# Mutating a minibinder against a lactococcin 972 family bacteriocin

The target is a lactococcin 972 family bacteriocin from Lactococcus.

Target sequence: MQTKKLLVSTLILATLGGTFLQVSPVFAVNRSTYSQGSTNDKKYGMGAYAAYWNNYGNHWAEVTYGDKYGGRVVSAHANQQAYAWLNTRWAEPAAFYHGSGWVGTRSW

Starting binder sequence: DPRDSVSDEEQFRAVSALSSALERADLEGFERLRAELVREYSPRVAVRLSFDGVIAVANRLGIPLSDEQQQAIFEKLAELVDRLAQ

Structure prediction before any mutation:
């Protein structure tokens, strides 16, 4: 587990130029992983995202502007990434959510 | 810009392909897919979906990424796409 996490972490950090070994992951039967954050590149996008993956059921991720008048929600099936992205201004506040089940895929 | 528009199905397919290439250590395949996105859609789409692909692999393998790591990855992908677009 830790050697595999170190190897793949190195791959992600050195993306496209790194040398890495391919290994098969060994995980618990049911697993989920959630991440969220903001990115800031004025040329290619400033945005906020929520990303949720699991291997056992329908799930969703959502990001909204701080005033709640706009947002994006994405639902996905098991073994798919639910990835919701909103374009934002520099340092604009956002709220992030995720959960189980199917709540649709839409923007408002 | 109409080239910045991607349907949900197109996004799911592209990100699945990008993340699969990364998981298999197929960096040449990842770069090829990214170049296709630049041509078919736009550099902005290519950066965003490539970033989604990296995040998808990290999530699938249970690898946590800090805010600083996420930003560094996004900036690197933007730099590489910028070179393709020139």
């Amino acid at each position: 587990m830790q050697t595999k996490k170190l190897l793949v972490s190195t791959l992600i950090l050195a993306t496209l130029g790194g040398t890495f070994l391919q290994v098969s992951p060994v995980f618990a039967v049911n697993r989920s992983t959630y991440s969220q954050g903001s990115t800031n590149d004025k040329k290619y996008g400033m945005g906020a995202y929520a990303a949720y993956w699991n291997n056992y059921g329908n799930h969703w991720a959502e990001v909204t502007y701080g005033d709640k008048y706009g947002g994006r929600v994405v639902s996905a099936h098991a073994n798919q990434q639910a990835y919701a992205w909103l374009n934002t201004r520099w340092a604009e506040p956002a709220a992030f959510y995720h959960g189980s089940g199917w709540v649709g895929t839409r923007s408002w | 810009d109409p080239r910045d528009s991607v349907s949900d199905e197109e996004q799911f397919r592209a990100v699945s392909a990008l993340s699969s290439a990364l998981e298999r250590a197929d960096l040449e395949g990842f770069e090829r897919l990214r170049a296709e996105l630049v041509r078919e859609y736009s550099p902005r789409v290519a950066v965003r979906l490539s970033f989604d692909g990296v995040i998808a692999v990290a999530n699938r393998l249970g690898i946590p990424l800090s805010d600083e790591q996420q930003q560094a990855i996004f900036e690197k992908l933007a730099e590489l796409v910028d070179r393709l677009a020139q």

All structures here are computed models, and the effects on binding are estimates that no experiment has tested.

## Contacts along helices 3 and 4

The first mutant changes I to V at position 73, in helix 4 of the binder, where the isoleucine only grazes target I12. With this mutation, the binder's predicted hold on the target tightens greatly. V73 has no steady target contact, but binder P64 now rests against target T33, and binder F74 against target Y44. Removing a methyl group may let the binder settle better elsewhere. This mutant becomes the running best.

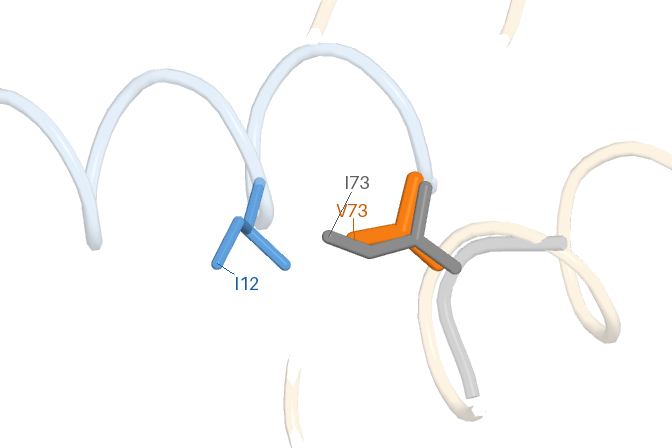
I to V at position 73 near target I12, with the old side chain in gray, the new one in orange and the target residue in blue. Throughout, dashed lines are the polar contacts of just the one model drawn; a bond that most other predictions lack is treated as absent in the text.

The next mutation is F to N at position 51, in helix 3, where the ring lies against target T39 and Y49. It is predicted to disfavor binding strongly, and F51 stays. The mutant has no reliable modeled placement, so its contacts are unknown. A small polar amide probably cannot replace the broad nonpolar surface that covers the threonine and tyrosine.

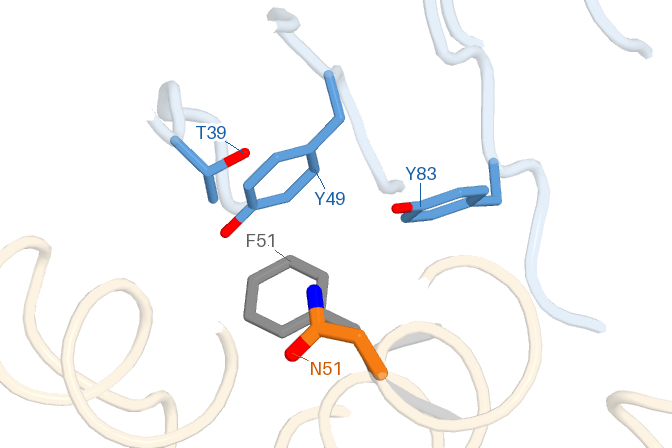
F to N at position 51, overlaid on the earlier design's pose, with target T39, Y49 and Y83.

Further along helix 3 comes N to D at position 59. The asparagine hydrogen bonds to target S35, Q81 and the backbone of A51; it also touches target T33 and bonds to it through its own backbone. For this mutant, predicted binding deteriorates sharply, so N59 is kept. Again, no trustworthy pose emerges. Aspartate has nearly the same shape, but its side chain is charged and cannot donate hydrogen bonds, which probably suits this neutral polar site poorly.

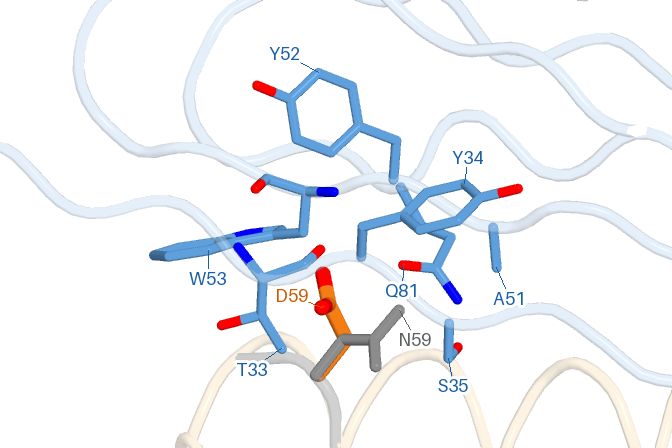
N to D at position 59, overlaid on the earlier design's pose, with target T33, Y34, S35, A51, Y52, W53 and Q81.

In the same helix, D to G at position 52 removes a side chain that leans on target Y83. The computed effect on binding is positive, and G52 joins the running best. Glycine hardly reaches the tyrosine, but the backbone of binder R48 now hydrogen bonds to that residue, and binder Q11 bonds to its backbone. Binder D8 also gains contact with target T105. Clearing bulk and charge from beside the ring plausibly lets the surrounding groups approach.

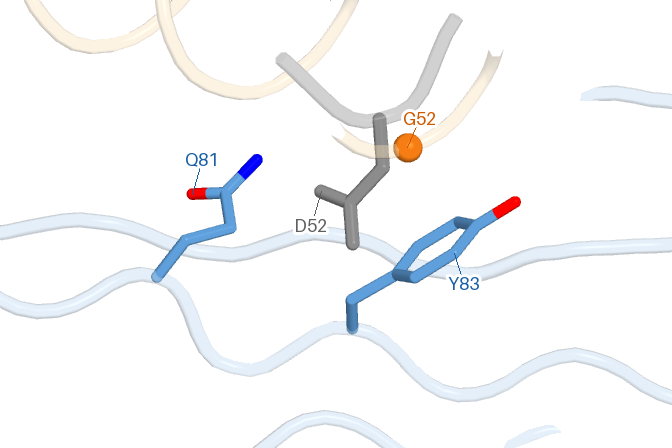
D to G at position 52, with target Q81 and Y83.

## The amino terminus and the end of helix 3

The mutation D to M at position 1 alters a loop residue with no lasting target contact. The modeled hold on the target is essentially unchanged, and the running best keeps D1. Methionine finds no partner either, presumably because the terminus lies away from the interface.

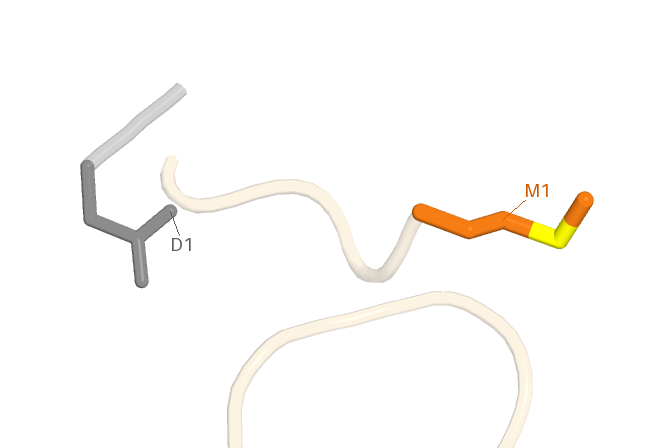
D to M at position 1, with the old binder overlaid on the new pose and no target residue near enough to draw.

At the end of helix 3, L to M at position 61 replaces a leucine that sits against target F20. The mutation has a roughly neutral influence on predicted binding and is not carried forward. Methionine meets target K5 and V8 instead, apparently trading one patch of packing for another of similar worth.

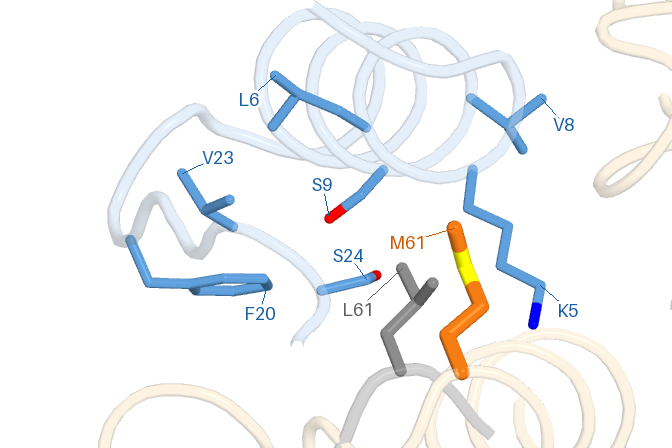
L to M at position 61, with target K5, L6, V8, S9, F20, V23 and S24.

Another mutant, L to Y at position 61, puts an aromatic ring in place of that same contact with target F20. Binding is expected to persist about unchanged, and L61 stays. Tyrosine makes no steady contact, the binder shifts, and its P64 leaves target T33. Together, the two substitutions suggest that little depends on the packing of this side chain.

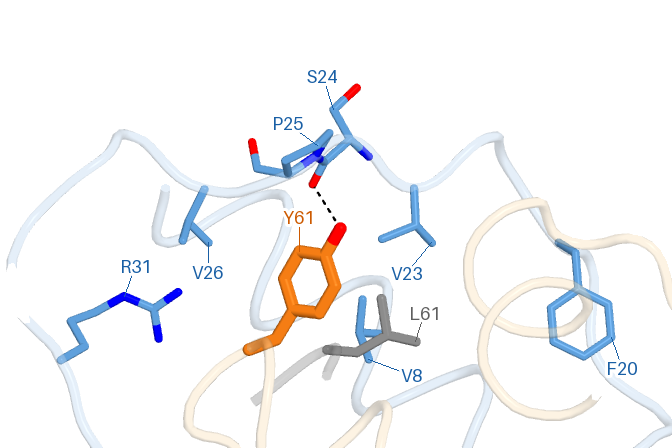
L to Y at position 61, with target V8, F20, V23, S24, P25, V26 and R31.

## Helix 2 and the contacts around target K43 and Y44

The next mutant combines L to R at position 27, R to V at position 34 and V to L at position 47. Binder L27 and R34, in helix 2, have no steady target contact, while V47, in helix 3, touches target Y44. The predicted effect on binding is positive, and all three mutations enter the running best.

Binder R27 and V34 still lack steady partners. L47 keeps the contact with target Y44, while binder A78 loses its own. Leucine may cover the ring better, or the helix 2 changes may act through the binder's fold, but no mutation can be credited separately.

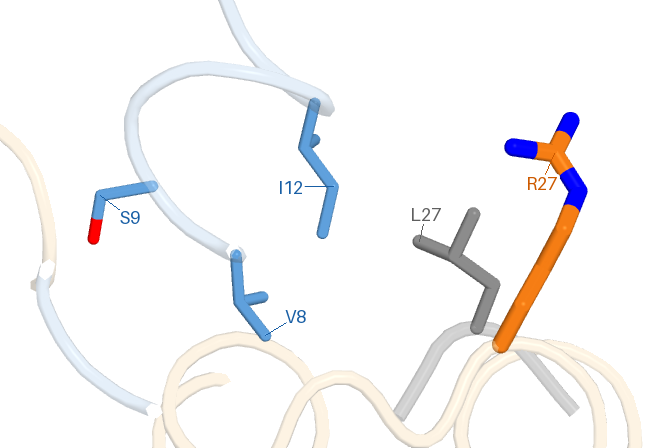
L to R at position 27, with target V8, S9 and I12.

Another combination is L to Y at position 65, F to L at position 74 and D to N at position 82. Binder L65, in a loop, has no stable contact. In helix 4, F74 lies across target T39, N40, D41 and W85, while D82 forms a salt bridge with target K43 and both packs against and hydrogen bonds to target Y44. With these mutations, the predicted hold loosens greatly, and none is kept.

In the shifted pose, Y65 brushes target I12, and L74 retains only target T39 and N40. N82 touches and hydrogen bonds to target K43 and Y44 but forms no salt bridge. Binder D8 and A78 part from target T105 and D41, respectively. Loss of the aromatic surface, the negative charge or both could be responsible.

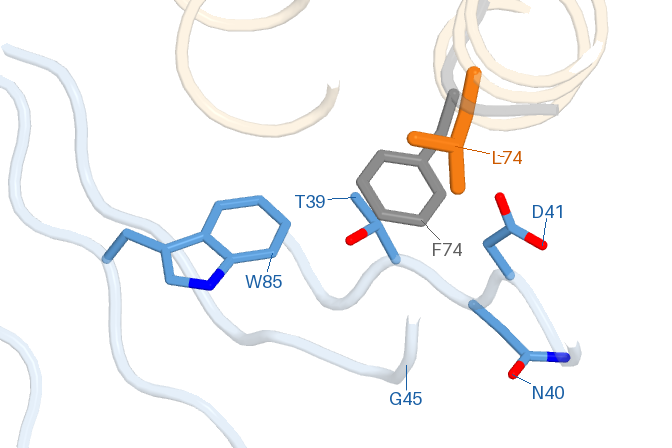
F to L at position 74, with target T39, N40, D41, G45 and W85.

Next come E to L at position 23, A to V at position 72 and D to R at position 82. Binder E23, in helix 1, skims target V8; A72, in helix 4, skims target L16; and D82 engages target K43 and Y44. The set is predicted to disfavor binding strongly, so the running best stands. The binder moves, and none of the new residues holds a steady contact. Arginine may be repelled by the target lysine, although the other mutations could contribute.

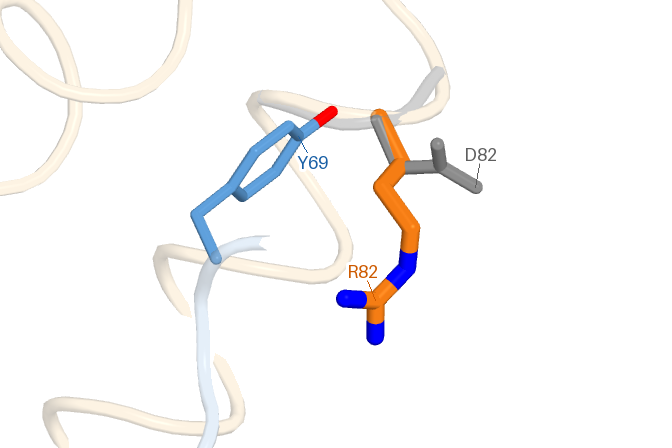
D to R at position 82, with the old binder overlaid on the new pose and target Y69 drawn.

## The loop after helix 1 and the face of helix 3

The mutation A to S at position 25 adds a hydroxyl to a loop residue that has no regular target partner. Predicted binding remains about the same, and A25 is retained. Serine also makes no steady contact, which probably explains the tolerance. Binder V73 gains packing against target I12 without evident benefit.

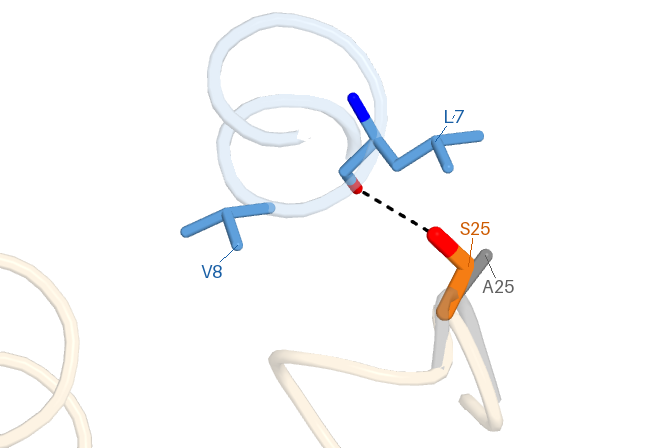
A to S at position 25, with target L7 and V8.

With N to H at position 59, a ring replaces the amide of the residue that engages target T33, S35, A51 and Q81. The computed effect on binding is about neutral, and the running best keeps N59.

Histidine preserves the hydrogen bonds to target S35 and Q81, bonds through its backbone to target R31 and T33, and also bonds to the T33 backbone. It packs against target T33, Y34, S35, A51 and W53. However, the bond to the A51 backbone disappears, and binder F12 leaves target Q80. Unlike aspartate, histidine can be neutral and donate a hydrogen bond, which may be why it is accepted. Its broader contact brings no clear predicted gain.

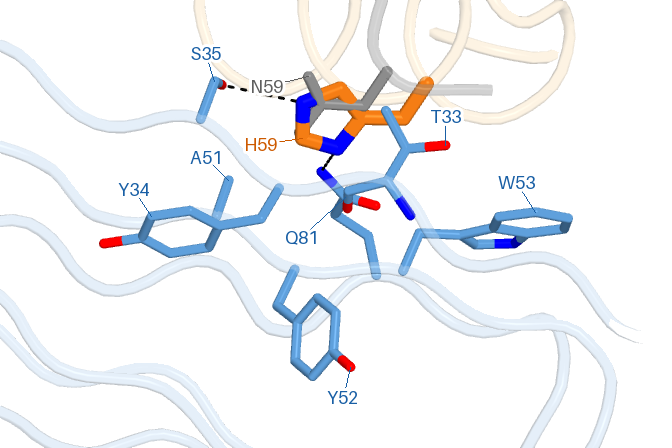
N to H at position 59, with target T33, Y34, S35, A51, Y52, W53 and Q81.

The next mutant carries E to Y at position 23, G to I at position 52 and V to L at position 81. Binder E23 and G52 lightly touch target V8 and Y83, respectively, and V81, in helix 4, rests on target Y44. The modeled hold loosens markedly, and the mutations are dropped.

Y23 just reaches target P25, I52 presses on target Y83, and L81 stays on target Y44. As the pose shifts, binder L22 and F30 meet target T15, and binder V54 meets target I12. Meanwhile, binder D8 and F12 lose target T105 and A76, and the backbone of binder R48 loses its bond to target Y83. Refilling the space at position 52 may undo the approach that glycine allows, though this mutant does not isolate that effect.

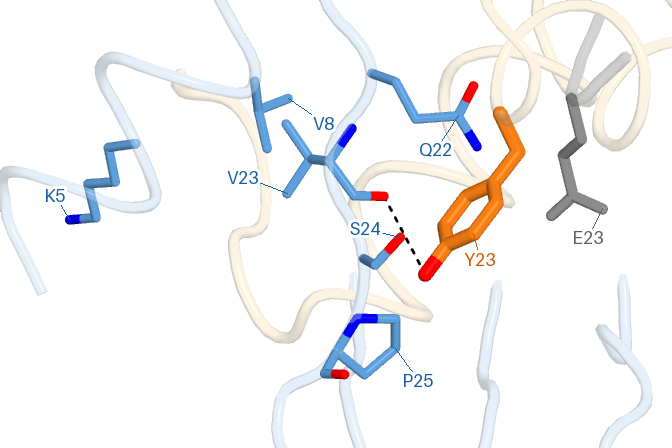
E to Y at position 23, with target K5, V8, Q22, V23, S24 and P25.

## Helix 4 and its surroundings

The single mutation D to Y at position 82 replaces the aspartate that pairs with target K43 and hydrogen bonds to target Y44. It strongly disfavors binding in the prediction, so D82 stays. The new ring still packs against target Y44, but the salt bridge and hydrogen bond are gone, the binder shifts, and its F12 leaves target Q80. Packing apparently cannot stand in for the carboxylate, a reading consistent with the mutants containing N82 and R82.

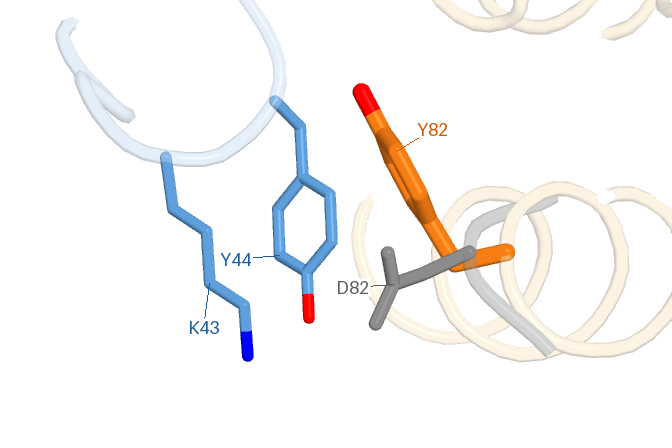
D to Y at position 82, with target K43 and Y44.

In the same helix, E to R at position 75 reverses the charge of a residue in slight contact with target N40. Binding is expected to stay much as it is, and E75 is kept. Arginine likewise only grazes target N40, so charge seems to matter little at this edge.

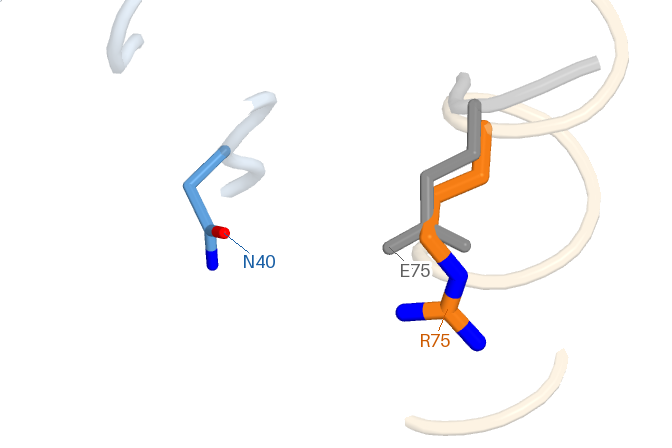
E to R at position 75, with target N40.

Another mutant joins A to S at position 25, G to V at position 52 and V to F at position 73. Binder A25 has no steady partner, G52 scarcely meets target Y83, and V73 lies against target L16. The predicted effect on binding is strongly negative, and the running best is unchanged.

S25 remains without a partner, V52 packs against target Y83, and F73 contacts target I12 and L13. The pose shifts, and the backbone bond from binder R48 to target Y83 is again lost. Since S25 alone is about neutral, added bulk at position 52, position 73 or both is the likelier cause.

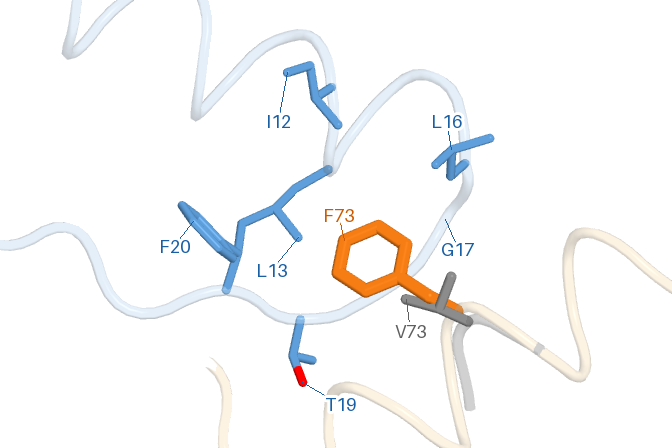
V to F at position 73, with target I12, L13, L16, G17, T19 and F20.

## The interface as a whole

The best design overall carries L to R at position 27, R to V at position 34, V to L at position 47, D to G at position 52 and I to V at position 73. It is predicted to bind far better than the starting design, and its interface is modeled with confidence.

Final binder sequence: DPRDSVSDEEQFRAVSALSSALERADREGFERLVAELVREYSPRVALRLSFGGVIAVANRLGIPLSDEQQQAVFEKLAELVDRLAQ

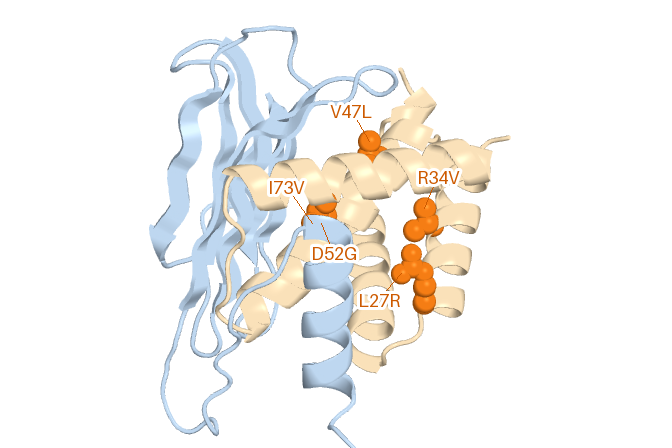
The final complex, with the target in pale blue, the binder in pale orange and the side chains that differ from the start as orange spheres.

The predictions favor an interface carried mainly by binder helices 3 and 4. Helix 3 is best served by a large nonpolar ring at position 51, against target T39 and Y49, and a neutral hydrogen bond donor, asparagine or histidine, at position 59. In helix 4, they favor aspartate at position 82 for target K43 and Y44. Phenylalanine at position 74, reaching target W85, and an aliphatic residue at position 47, on target Y44, also appear useful, though that evidence comes from combined mutations.

Elsewhere the predictions favor leaving room, with glycine at binder position 52 and valine at position 73. Positions 1, 25, 61 and 75 tolerate the substitutions tried. The changes to avoid are a small polar residue at position 51, a negative charge at position 59, loss of the carboxylate at position 82 and, less certainly, extra bulk at positions 52 and 73.